Nanobody substitutions against Spiribacter ArsR

The target is the DNA-binding transcriptional repressor ArsR from Spiribacter.

Target sequence: MGAEASALAVTLRGAEFHRIISDEGRLKMLTSLHEAGELDAEELAAALALEITETRRSLGELTASGLLAERRERFRIHYRLADGLPAWVTIALGAARH

Starting nanobody, numbered sequentially along the chain: QVQLQESGGGLEQAGDSLRLSCAASGLTLSKHGMGWFRQAPGKEREFVAYIFSIFGGTYYTNSVKGRFTISRDNAKNTVYLQMNSLKPEDTAVYYCARKSRRRSIRPEEYYDYWGQGTQVTVSS

All structures and binding outcomes here are computed predictions, not measurements.

The first candidate is G33S in the nanobody's CDR1, where the glycine grazes target E35. It comes out behind the starting design in the prediction and has no reliable binding pose. There may be little room for a side chain here.

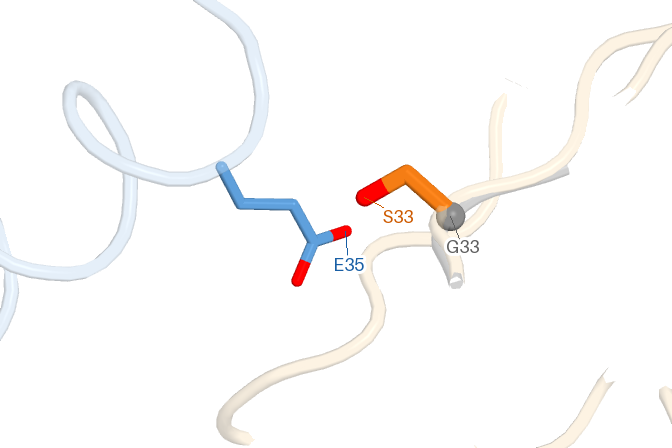
G33S overlaid on the starting pose near target E35, with the old residue gray, the new one orange and the target blue. Dashes in these pictures mark polar contacts in a single prediction; the text follows the consensus of the predictions, so the two can differ.

I51L/F52V alters CDR2, where I51 brushes target E35 and F52 lies against target S32, E35, A36 and A47. The pair is predicted to be deleterious, with no dependable pose. Valine probably covers less of this helical surface than the ring does, though I51L could also contribute.

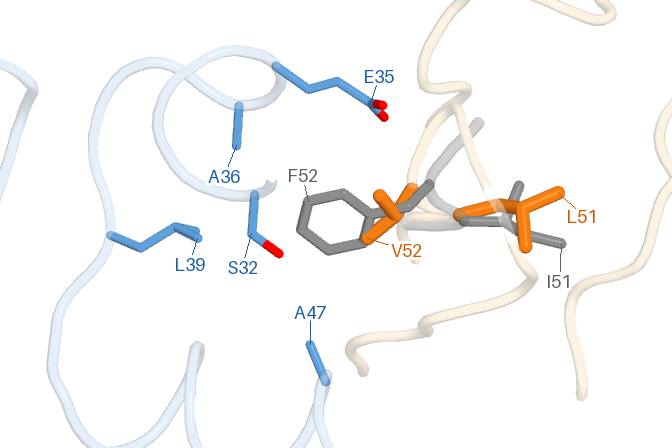
I51L/F52V overlaid on the parent's pose near target S32, E35, A36 and A47.

Y50R/S104L replaces a CDR2 tyrosine that hydrogen-bonds to target E35 and a CDR3 serine with no consistent contact. It falls behind in the prediction. Arginine might seem a natural partner for glutamate, but the placement becomes uncertain and neither substitution can be singled out.

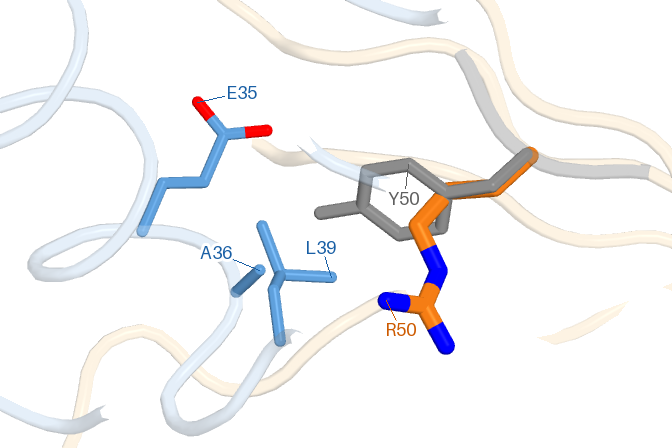
Y50R overlaid on the parent's pose near target E35, A36 and L39.

In F55L/S100N, the CDR2 phenylalanine rests against target K28 and T31, while the CDR3 serine skims target E35. The predicted effect is deleterious, and the binding mode is unresolved. Leucine may be a poor substitute for the flat ring, but S100N confounds that reading.

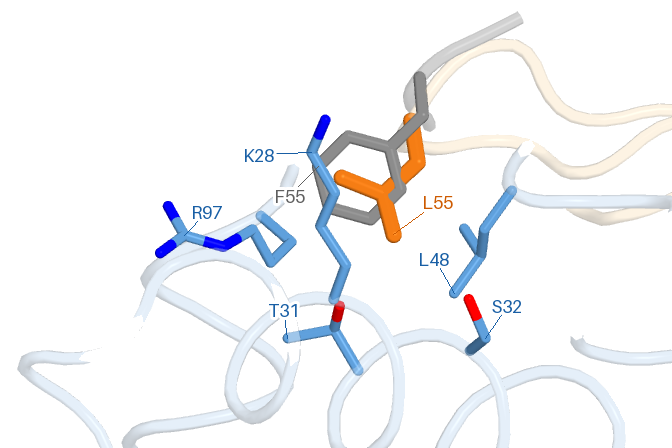
F55L overlaid on the parent's pose near target K28 and T31.

F52Q/G57R changes the ring covering target S32, E35, A36 and A47, plus a CDR2 glycine just reaching target A47. This candidate comes out behind in the prediction, without a trustworthy pose. A polar amide beside alanines, or a bulky arginine replacing glycine, could be responsible.

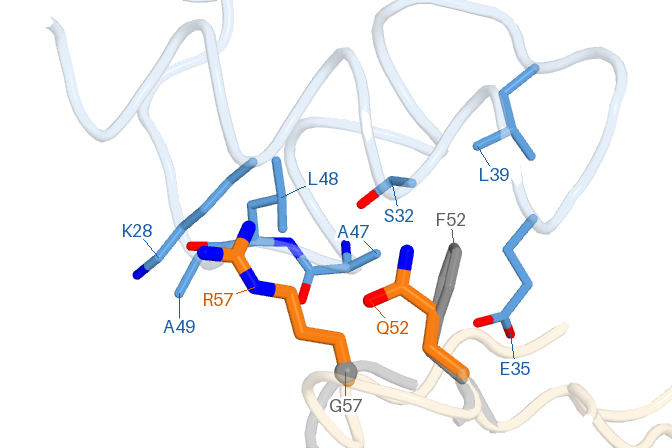
F52Q/G57R overlaid on the parent's pose near target S32, E35 and A47.

S100Y/R103T changes CDR3 residues that only graze the target, at E35 and T90 respectively. It is predicted to be beneficial and becomes the parent. The pose shifts, and T103 makes backbone-to-backbone hydrogen bonds with target A36 and E38, while Y100 has no consistent contact. Binder R102 bonds to the backbone of target H34, F52 picks up target L39, and Y59 trades target L39 for A46. The new backbone pairing plausibly helps, although the substitutions are not separated.

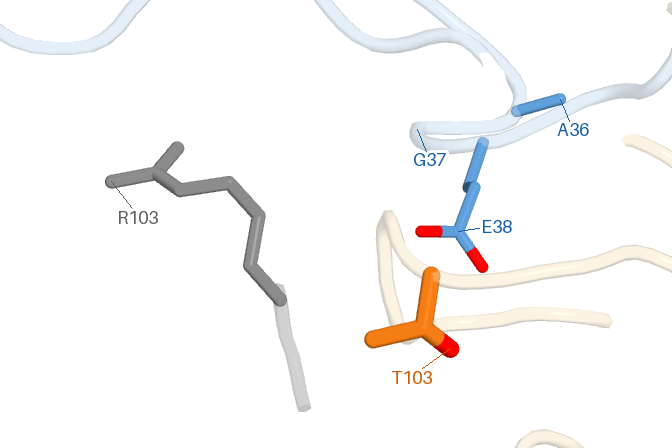
R103T near target A36, G37 and E38, with the old binder overlaid on the new pose.

T103G removes the side chain from the residue now paired with target A36 and E38. It comes out far ahead in the prediction and is carried forward. G103 keeps the backbone bond to E38. Binder R102 no longer sits near the like-charged target R97, and binder Y50 loses its bond to target E35. Glycine's small size and flexibility may let CDR3 settle against the target loop.

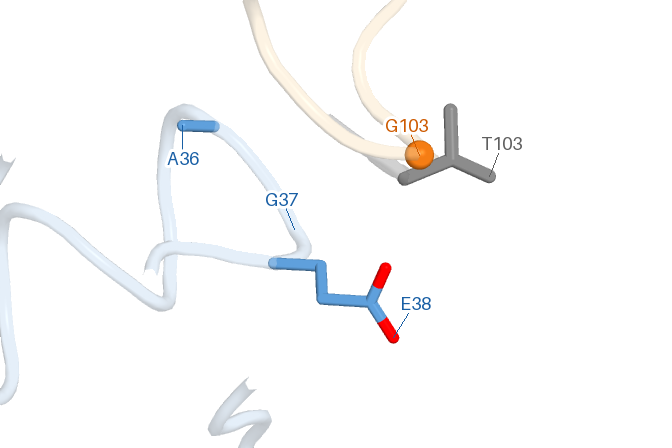
T103G beside target A36, G37 and E38.

F55G strips out a ring that, in this parent, contacts target K28 and L48. The prediction is strongly deleterious. G55 has no lasting contact, and binder I54 slides from target T31 to H98. The ring probably supplies useful nonpolar contact with the leucine and the lysine's hydrocarbon stem.

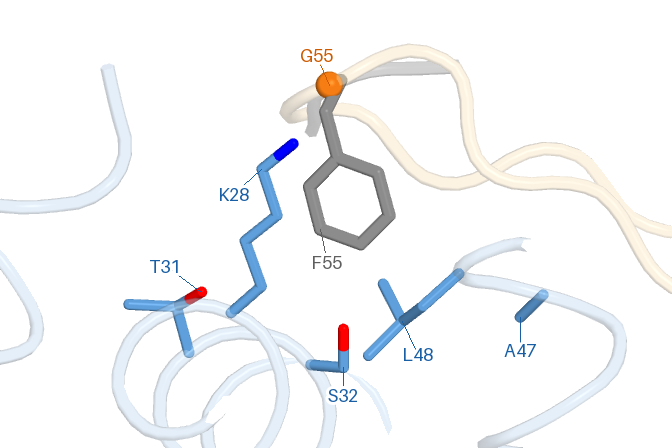
F55G near target K28, T31 and L48.

G57K/Y59R puts positive charges into CDR2, where G57 brushes target A47 and Y59 lies against target E43 and A46. It lands far behind in the prediction, with no credible pose. Nearby acidic residues apparently do not compensate for losing the ring, crowding position 57, or both.

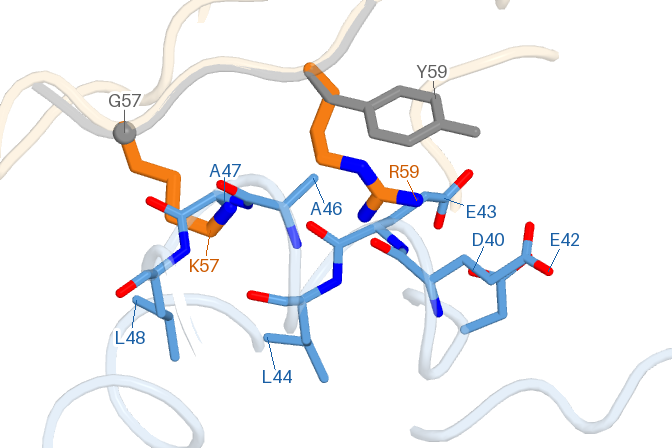
G57K/Y59R overlaid on the parent's pose near target E43, A46 and A47.

R101N shortens a CDR3 residue in marginal contact with target A36. Predicted to be beneficial, it becomes the parent. N101 lightly contacts target H34, E35, A36 and G37. A compact, neutral side chain may fit this helix end better, but such faint contacts do not establish the reason.

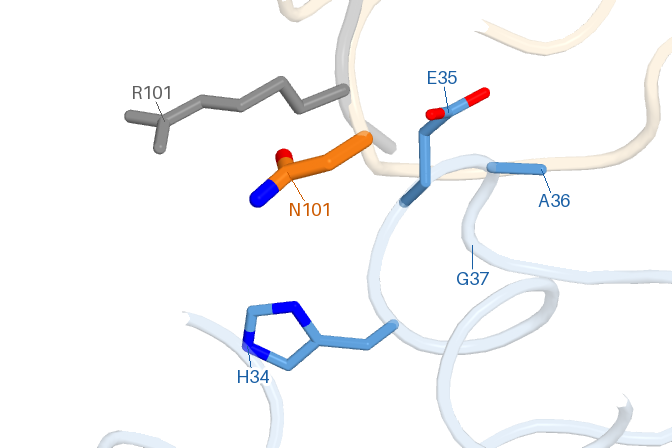
R101N beside target H34, E35, A36 and G37.

G103H adds a ring to the residue whose backbone bonds to target E38. The candidate comes out far behind in the prediction. H103 pairs with the backbone of target A36 instead, and binder S104 loses a hydrogen bond it makes to E38 in the parent. The added bulk seems to displace the loop.

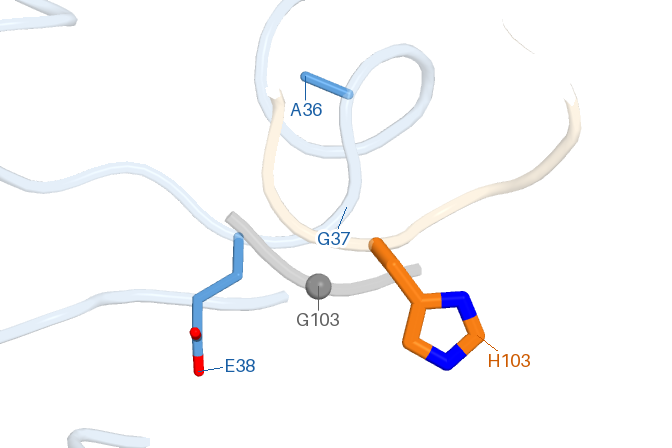
G103H beside target A36, G37 and E38.

G103T restores threonine at that same contact with target E38. It is predicted to be strongly deleterious. T103 bonds to the backbones of both target A36 and E38, and binder R102 to that of target H34, yet the S104 bond to E38 disappears. Extra backbone bonds apparently cannot replace the fit that glycine allows.

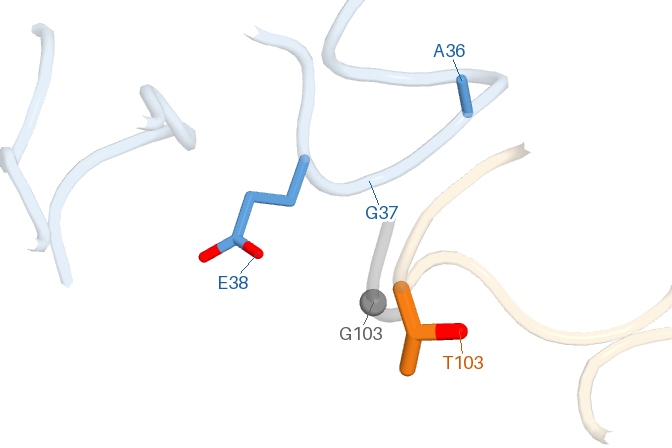
G103T beside target A36, G37 and E38.

G103N places a small amide on the glycine paired with target E38. The prediction puts it behind the parent. Its backbone bond moves to target A36, binder R102 bonds to target H34, and S104 again lets go of E38. Asparagine tolerates some glycine-like backbone shapes, which might explain the milder penalty.

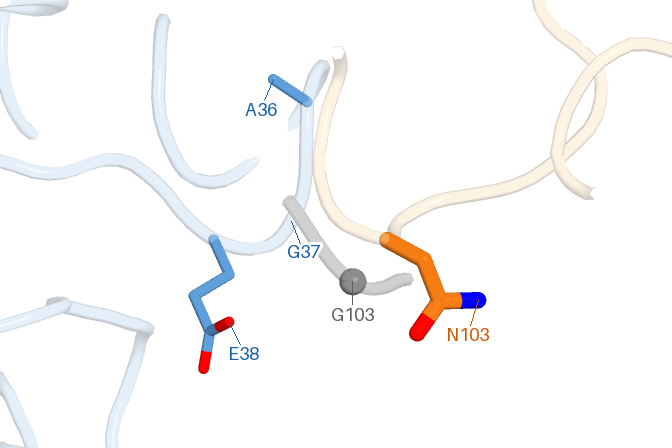
G103N beside target A36, G37 and E38.

T58N changes a CDR2 residue that skims target A46 and A47. It is predicted to be neutral, so the parent stays. N58 makes the same faint contacts, suggesting that this side chain contributes little.

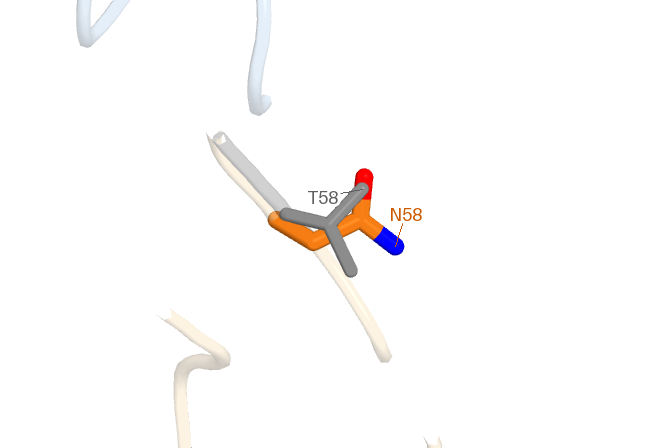
T58N, with no target residue close enough to be drawn.

I54T/Y100S replaces a CDR2 isoleucine resting on target T31 and R97 and reverts a tyrosine that now grazes target A36. It comes out ahead in the prediction and is carried forward. T54 keeps the R97 contact, and the backbones of both T54 and binder G33 gain hydrogen bonds to target E35. S100 only brushes E35 and A36. Smaller side chains may let the loops close around the glutamate, though the credit belongs to the pair.

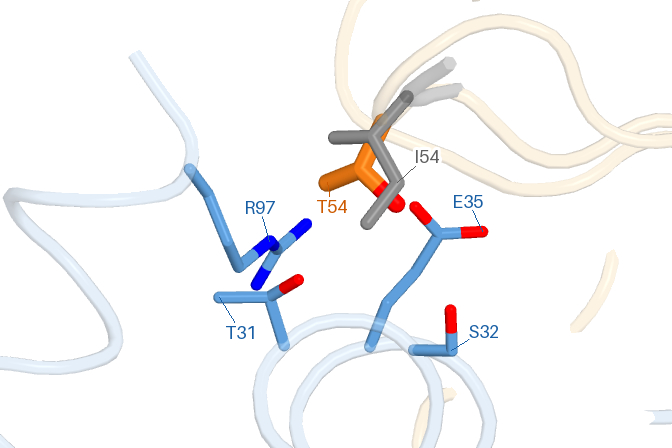
I54T near target T31, S32, E35 and R97.

G33K/R106Y changes the glycine bonded to target E35 and a CDR3 arginine that forms salt bridges with target D40 and E43, close to the like-charged target R76. The predicted effect is strongly deleterious, and no reliable pose emerges. Tyrosine cannot keep the salt bridges, and lysine may crowd E35, so either could be the cause.

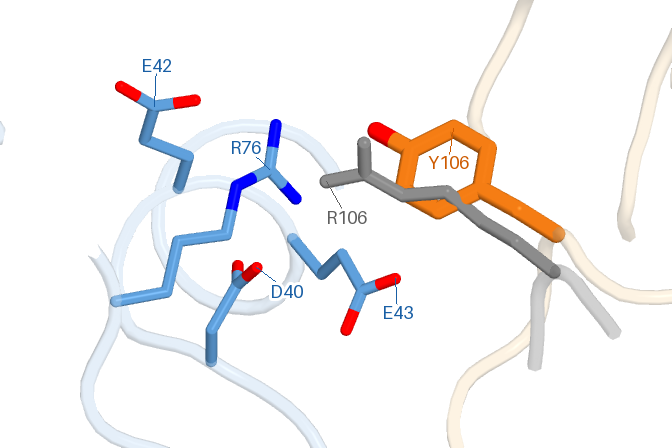
R106Y overlaid on the parent's pose near target D40, E43 and R76.

G103E introduces an acid where the binder's backbone pairs with target E38. It finishes far behind in the prediction. The backbone bond is lost, E103 sits near the like-charged E38, and binder S104 swaps its E38 bond for backbone pairing with target A36. Repulsion probably adds to the cost of having a side chain here.

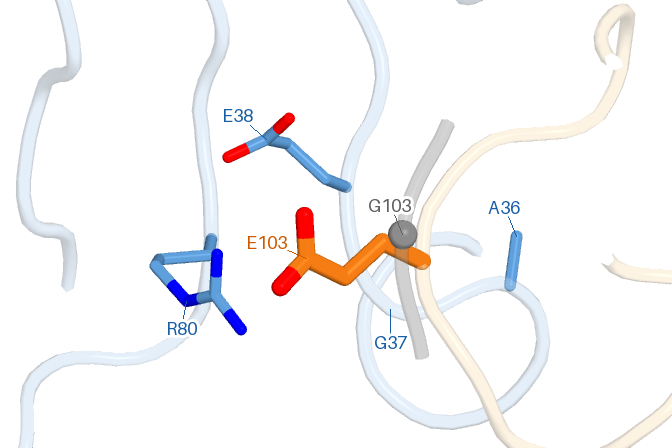
G103E near target A36, G37, E38 and R80.

The best design overall is the parent left by I54T/Y100S. It differs from the start by I54T/R101N/R103G, comes out far ahead of it in the prediction, and has a confidently modelled interface.

Final sequence: QVQLQESGGGLEQAGDSLRLSCAASGLTLSKHGMGWFRQAPGKEREFVAYIFSTFGGTYYTNSVKGRFTISRDNAKNTVYLQMNSLKPEDTAVYYCARKSNRGSIRPEEYYDYWGQGTQVTVSS

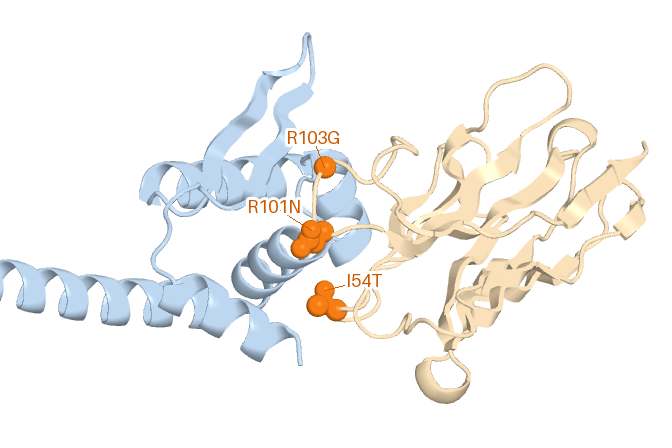
The final complex, with the target pale blue, the binder pale orange and side chains that differ from the start as orange spheres.

For this target, the predictions favor compact residues around its E35, which takes hydrogen bonds from the binder's G33 and T54 backbones and from S53. They also favor keeping aromatic rings against the helices: binder F52 on target S32, E35, L39 and A47, F55 on K28, A47 and L48, and Y59 on E43 and A46. Among those rings, only F55 is tested alone.

In CDR3, the clearest predicted preference is glycine at 103, paired with the backbone of target E38, while binder S104 hydrogen-bonds to target E38 and H78. Asparagine is favored over arginine at 101. The model also places hydrophobic binder I105 against target L39 and E43, and positive R106 by target D40 and E43, though neither is tested in isolation.

The predictions argue against side chains at binder positions 33 and 103, against giving up the aromatic rings, and against adding positive charge to CDR2 simply because the target has acidic residues nearby.